Reading substitutions in a minibinder against an ArsR family regulator

The target, an ArsR family transcriptional regulator from Alphaproteobacteria (possibly one domain of it): MIWPVRQVATEKRRLEVLRYLASVGGYEANASLIKEHLRYVGVPTSGDELDACLMWLADFDLVIPRRFVYSANAGQSSELIVRVTETGRDVAQGYQAVPGIMQPDP

The starting binder, 86 residues long: SLEAFALLVFRRFIRRYASGAKGSLRKLEKRALSKGKRKLYYRKYSEYYEDFRSFFEEYRDRLSPEDVERAESFLRLIEKFLERLQ

Modelled complex:
């Protein structure tokens, strides 16, 4: 896929993660819900793609991913919970722009 | 064609981002308070710069003079941002 087309998909994924988290009560959700939202808005995302997206956003202090580990009958389990920051909410709403993230429509 | 579509996307890309990028990059620079954060931003935007530059240089002869100037202006903004991070 030629770079401009690939980059637009990547930038839309980043925006839509921020927009979803900004829309939910408490400003946080688990990774499974984030993936469902991305599928719903037309940016189907693998687990590896979501991890890369979240790491990129966290590096700019736009989200805070946290992994919780707990015991279960079959051994240890983990859950990834992601919270959007105040700056991440500003980006989702278009009050601030970051090159590498698609800007929302006015 | 695939190339024509990529050029359409690129033209919209440079018009959307180039005009507002200066202020956005200035804000990011102000947030890069630690040496680790500056190194992280440098790495990410160096990759972005190289991808953008590579596509632009390959296809510049198929762009209008106005779009060439927009792309060059955007590249200069990223270059200055990267210099200030070092």
């Amino acid at each position: 896929m030629i770079w401009p087309v690939r980059q637009v998909a990547t930038e839309k994924r980043r925006l839509e993660v921020l927009r979803y988290l900004a829309s939910v009560g408490g400003y946080e959700a688990n990774a499974s819900l984030i993936k469902e939202h991305l599928r719903y808005v037309g940016v189907p995302t693998s687990g590896d793609e979501l991890d890369a997206c979240l790491m990129w956003l966290a590096d700019f202090d736009l989200v805070i991913p946290r992994r919780f580990v707990y015991s279960a009958n079959a051994g240890q389990s983990s859950e990834l919970i992601v919270r959007v920051t105040e700056t991440g909410r500003d980006v989702a709403q278009g009050y601030q722009a970051v090159p590498g993230i698609m800007q929302p429509d006015p | 064609s695939l190339e024509a579509f990529a050029l359409l996307v690129f033209r919209r890309f440079i018009r959307r981002y180039a005009s507002g990028a200066k202020g956005s990059l200035r804000k990011l620079e102000k947030r890069a308070l630690s040496k680790g954060k500056r190194k992280l931003y440098y790495r990410k935007y160096s990759e972005y710069y190289e991808d953008f530059r590579s596509f632009f240089e390959e296809y510049r002869d198929r762009l209008s003079p106005e779009d060439v100037e927009r792309a060059e202006s955007f590249l200069r903004l990223i270059e200055k941002f990267l210099e200030r991070l070092q």

The site on the target includes an N-terminal stretch (I2, W3, P4, V5, Q7, V8, E11), a patch around W56, D59, F60 and D61, and a loop from Q96 to D105. Binder helix 1 lies along the N-terminal stretch and reaches Q103, helix 2 meets the loop and F60, and helix 3 runs from the D59 patch to W3.

All the structures and effects here are computational predictions, judged at the interface rather than measured. Each trial modifies the best design so far, which I call the reference, and every substitution is on the binder.

Trial 1 is D51->G in helix 3, and predicted binding is about level with the reference. The aspartate hydrogen bonds to target W3 and rests against it, whereas glycine hardly reaches it. That hydrogen bond may be worth little, or new ones from binder Y17 and R31 to the target backbone may compensate. The starting design remains the reference.

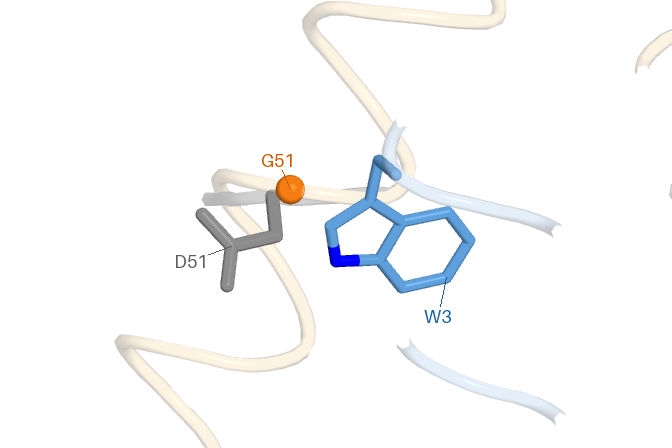
D51->G beside target W3, with the old side chain in gray, the new one in orange and target residues in blue. These views use one predicted model apiece and draw its polar contacts as dashes; only those that persist from model to model count as bonds in the text.

Trial 2 combines L25->V in helix 2 with L40->H and K44->W in helix 3. This variant is predicted to bind much less strongly. The shorter valine loses target P99, and histidine gives up the leucine's contact with target D59. K44 lies against target W56, D59 and F60 and forms a salt bridge with D59, while tryptophan carries no charge and only grazes the surface. The pose also shifts, so I can't pin the loss on any one substitution.

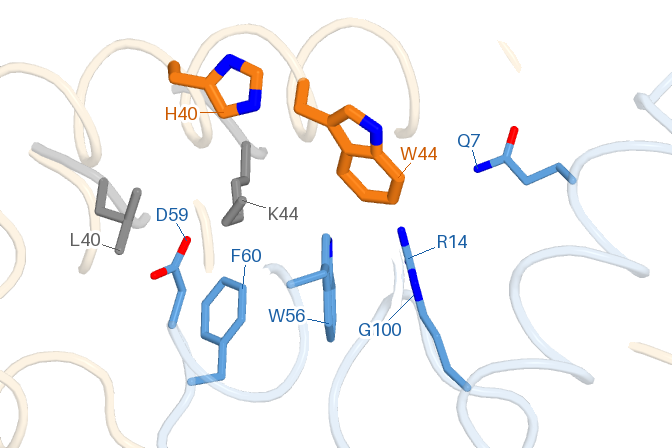
K44->W and L40->H with target Q7, R14, W56, D59, F60 and G100.

Trial 3 is K37->F in helix 3, and the computed verdict is worse binding. The lysine donates a hydrogen bond to the backbone of target D59 and pairs with target D61. Phenylalanine can do neither and scarcely meets those residues. Binder K35 picks up a salt bridge to D61, apparently without making up the difference. This acidic edge seems to suit a positive charge.

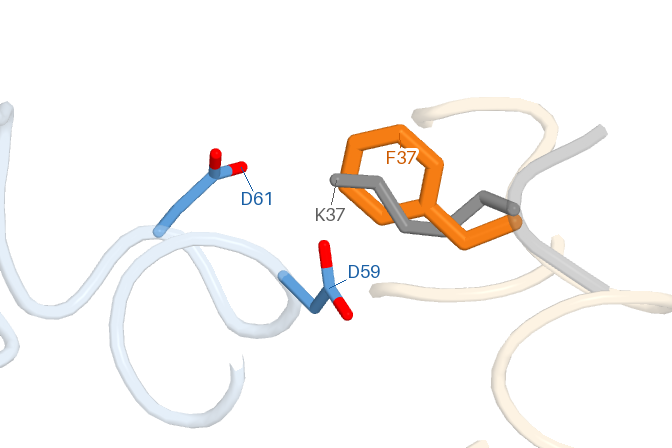
K37->F with target D59 and D61.

Trial 4, Y45->R in helix 3, sends predicted binding far below the reference. Tyrosine sits against target F60 and P99 and hydrogen bonds to the P99 backbone. Arginine keeps both interactions with P99 but loses F60, and binder Y17, S24 and Y48 each lose a contact too. Since the backbone hydrogen bond survives, I infer that much of the tyrosine's value lies in its ring filling this hydrophobic spot.

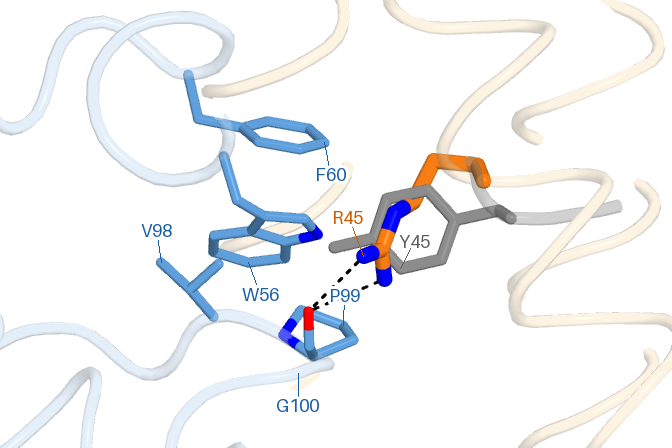
Y45->R with target W56, F60, V98, P99 and G100.

Trial 5 makes F10->L, L25->I and Y48->F, one in each of the first three helices, and the variant is expected to bind far more weakly. In the reference, F10 covers target W3 and P4, L25 meets target P99, and Y48 lies on target W3 and Q7. The variant can't be placed on the target with confidence, so there are no new contacts to interpret. Substitutions that look conservative can evidently be costly as a set.

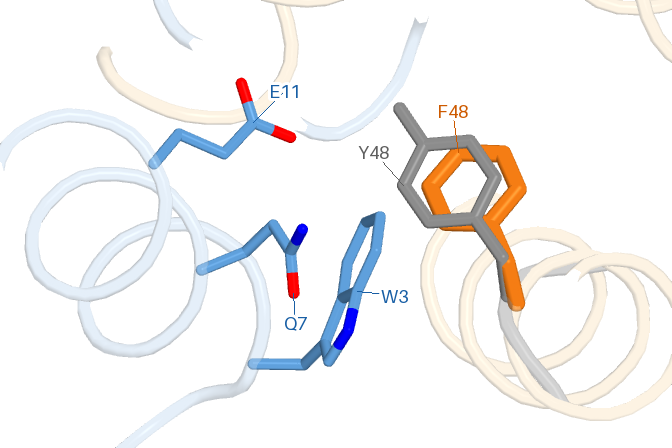
Y48->F with target W3, Q7 and E11, the variant laid onto the earlier design's pose.

For trial 6, F55->M in helix 3, the modelled verdict is weaker binding. Methionine keeps the phenylalanine's contacts with target I2 and P4 and adds W3, although binder F10 loses its own contact with W3. The contacts alone don't clearly explain the drop. Possibly a rigid, flat ring fits this end of the site better than a flexible chain.

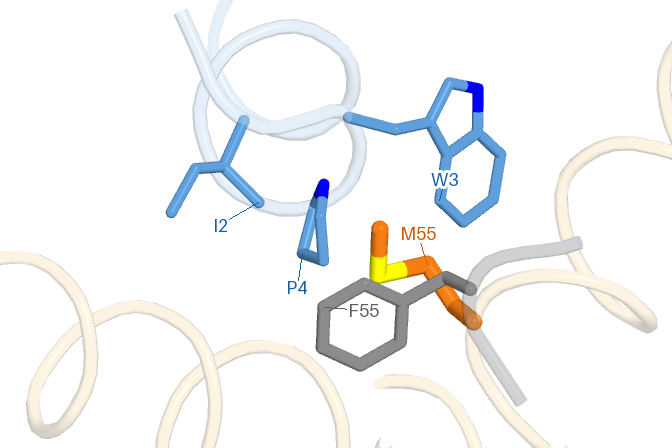
F55->M with target I2, W3 and P4.

Trial 7, L25->F in helix 2, raises predicted binding over the reference. Both side chains rest on target P99, but aromatic rings often stack well against proline, which may be the advantage. Elsewhere, binder R31 gains a hydrogen bond to the backbone of target F60, while binder F13 and R16 lose contacts with target W3 and Q103, respectively. F25 is carried forward in the new reference.

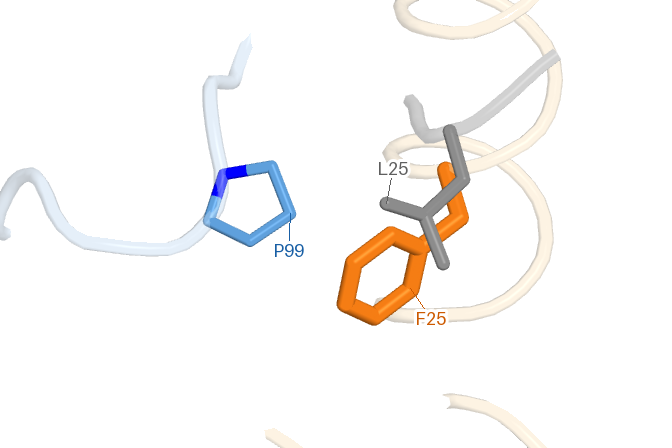
L25->F against target P99.

Trial 8 brings F13->Y in helix 1 together with Y45->M and Y48->S in helix 3. It is expected to bind much less strongly. Y13 adds contact with target Q7 and a hydrogen bond to target E11. However, M45 loses target F60 and the hydrogen bond to the P99 backbone, S48 hardly reaches target W3, and binder D51 loses its hydrogen bond to W3. Removing both helix 3 rings is a plausible cause, consistent with trial 4, though the substitutions aren't separated here.

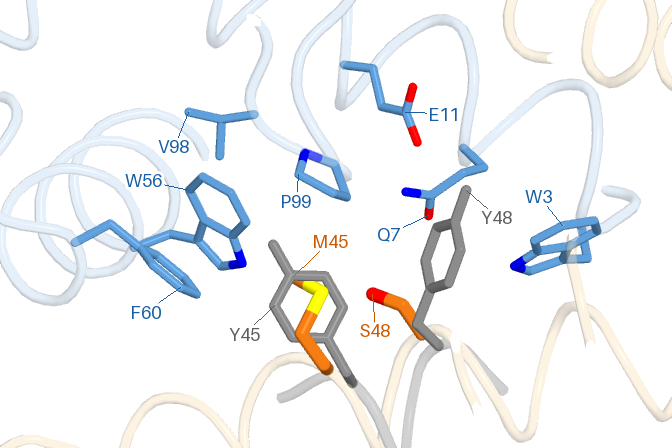
Y45->M and Y48->S with target W3, Q7, E11, W56, F60, V98 and P99.

Trial 9 takes Y48->F alone, and the predicted verdict is steady binding. Phenylalanine lies on target W3 and Q7 just as tyrosine does, so the hydroxyl looks dispensable. That shifts suspicion in trial 5 toward F10->L, L25->I or the combination, with the caveat that the reference has changed since then. Y48 stays.

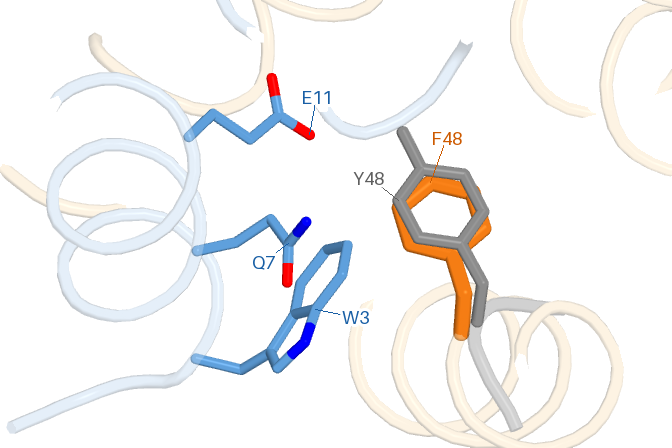
Y48->F with target W3, Q7 and E11.

Trial 10 joins S24->F in helix 2 with Y45->R and F52->W in helix 3, and computed binding falls far below the reference. The original residues touch target A97 and P99 (S24), F60 and P99 (Y45), and W3 (F52). No reliable pose emerges for the variant. Y45->R was already very costly by itself, so this says little about the two bulkier replacements.

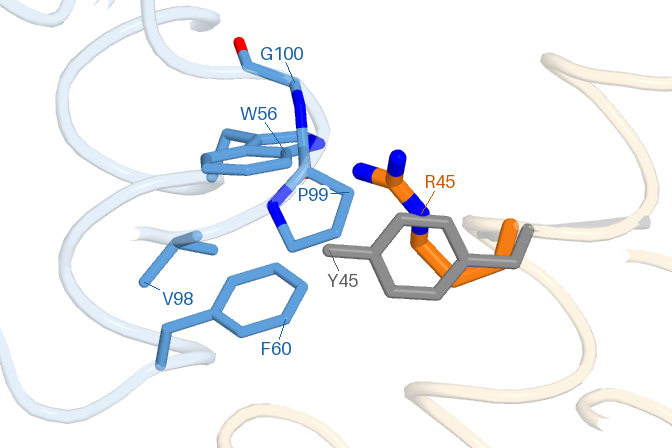
Y45->R with target W56, F60, V98, P99 and G100, the variant laid onto the earlier design's pose.

Trial 11 changes helix 1 with V9->A, F13->I and Y17->H, and this variant is predicted to bind more strongly. Alanine keeps target P4 and V5 but lets go of V8. In the reference F13 rests only on target E11, whereas I13 nestles against W3, P4, Q7 and V8. H17 trades the tyrosine's contact with target Q103 for a hydrogen bond to E11 and contact with P99, and binder R16 gains a backbone hydrogen bond to Q103. Smaller side chains may let the helix seat better, but no single substitution can take the credit. All three enter the new reference.

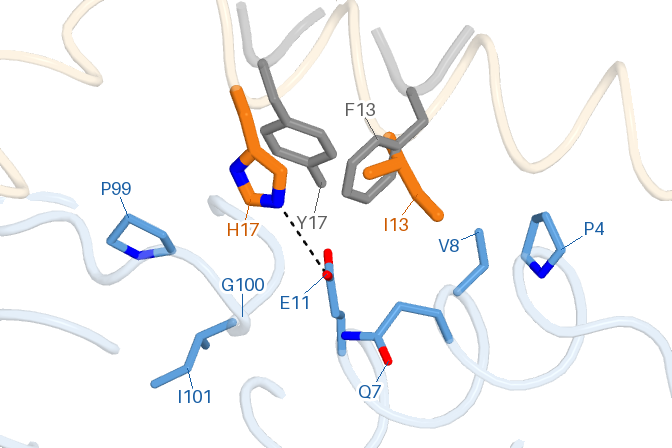
Y17->H and F13->I with target P4, Q7, V8, E11, P99, G100 and I101.

For trial 12, I13->L in helix 1, S24->A in helix 2 and F74->L in helix 4, the modelled verdict is little change. L13 touches the same target residues as isoleucine. A24 loses the serine's hydrogen bond to the backbone of target A97 but stays against A97 and P99, and position 74 was marginal to begin with. Binder R16 and H17 also lose polar contacts, while binder L2 gains target I2. Preserved hydrophobic packing may be why the set is tolerated. The reference stands.

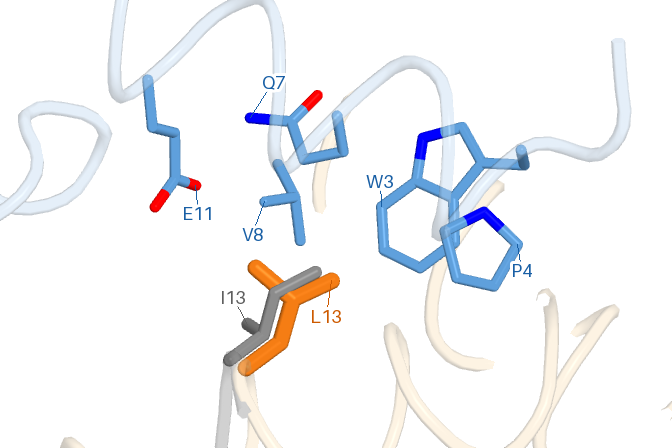
I13->L with target W3, P4, Q7, V8 and E11.

Trial 13 is A6->G in helix 1, L28->R in helix 2 and Y41->L in helix 3, and predicted binding drops sharply. Glycine loosens the contact with target I2 and generally makes helices less stable. L28 sits against target F60 and P99, but arginine finds no lasting partner, while L41 still reaches F60. Putting a charge in place of that hydrophobic contact is my main suspect, although it isn't tested alone.

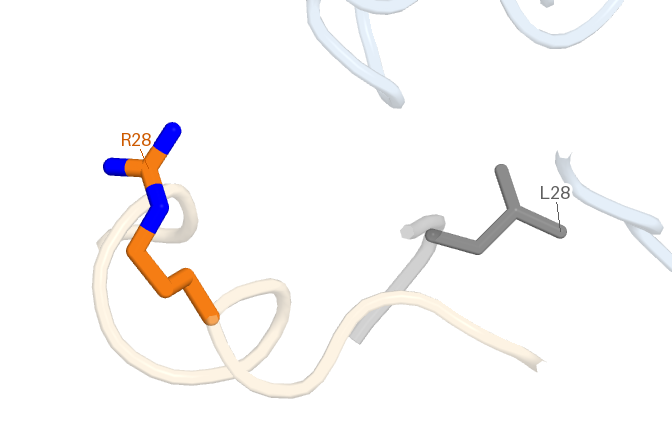
L28->R, with the old binder laid onto the new pose and no target residue close enough to draw.

Trial 14 is R31->Q in helix 2, which is expected to bind about as strongly as the reference. The arginine's hydrogen bond to target Q96 fades to a glancing contact. Binder H17 also loses its hydrogen bond to target E11, while binder K35 pairs with target D61 and binder L2 meets target I2. The Q96 bond appears expendable, and the reference is unchanged.

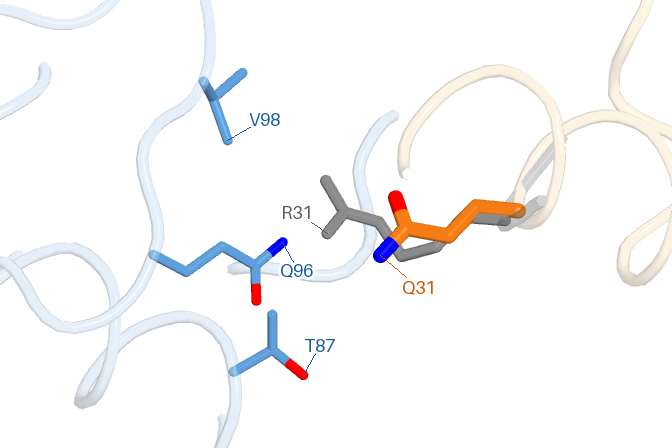
R31->Q with target T87, Q96 and V98.

For trial 15, E50->S in helix 3, the computed verdict is essentially unchanged binding. Neither residue makes a consistent contact with the target, which probably explains the indifference. Binder L2 again picks up target I2 without evident benefit, and E50 stays.

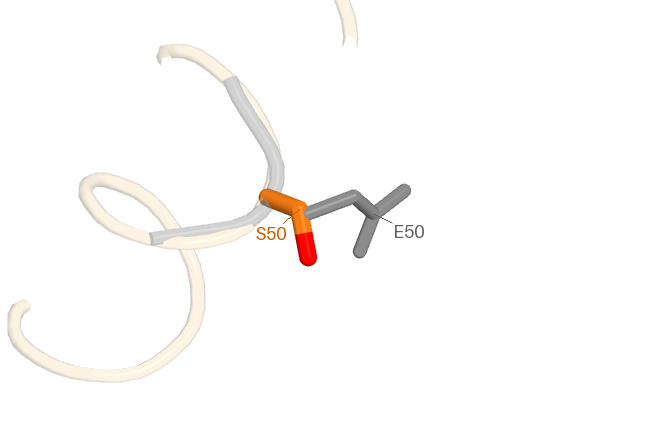
E50->S, with no target residue close enough to draw.

Trial 16, D51->N in helix 3, leaves predicted binding flat against the reference. Asparagine still rests on target W3 but drops the hydrogen bond, and binder R16 and H17 lose their polar links to target D105 and E11. Together with the glycine in trial 1, this suggests that the aspartate's bond to W3 contributes little. D51 is retained.

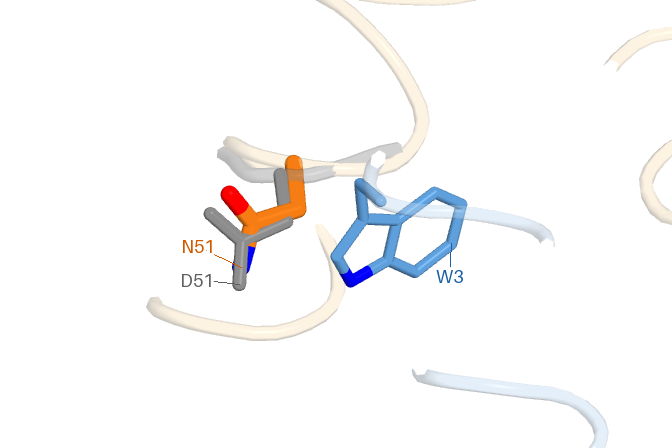
D51->N beside target W3.

The best design overall is the one from trial 11, carrying V9->A, F13->I, Y17->H and L25->F. It is predicted to bind far better than the start, with a confidently modelled interface.

Its sequence: SLEAFALLAFRRIIRRHASGAKGSFRKLEKRALSKGKRKLYYRKYSEYYEDFRSFFEEYRDRLSPEDVERAESFLRLIEKFLERLQ

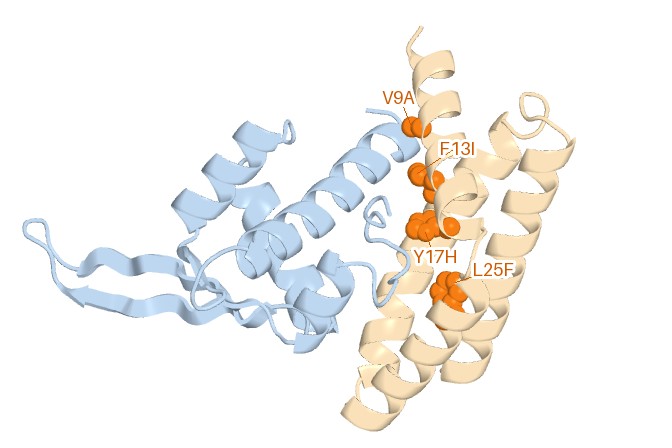
The whole final complex, with the target in pale blue, the binder in pale orange and the side chains that differ from the start as orange spheres.

For this target, the predictions favor hydrophobic cover over two areas. Around target F60 and P99, they favor Y45 and F25 on the binder, each supported by a single substitution, and probably a nonpolar residue such as L28. Over the target's N-terminal stretch, they prefer phenylalanine to methionine at binder position 55 and accept either tyrosine or phenylalanine at 48, with F10 and F52 also lying on target W3. On helix 1, the smaller A9, I13 and H17 are favored as a group, and leucine looks acceptable at 13.

At the target's acidic D59 and D61, the predictions favor keeping binder K37, and probably K44, although the latter is only changed alongside other residues. Binder positions 31, 50 and 51 tolerate the replacements tried, and several hydrogen bonds come and go with little computed effect. The things to avoid, on these predictions, are arginine in the F60 and P99 patch, aromatic rings in place of the lysines facing the acidic edge, and stripping the rings from the binding face of helix 3.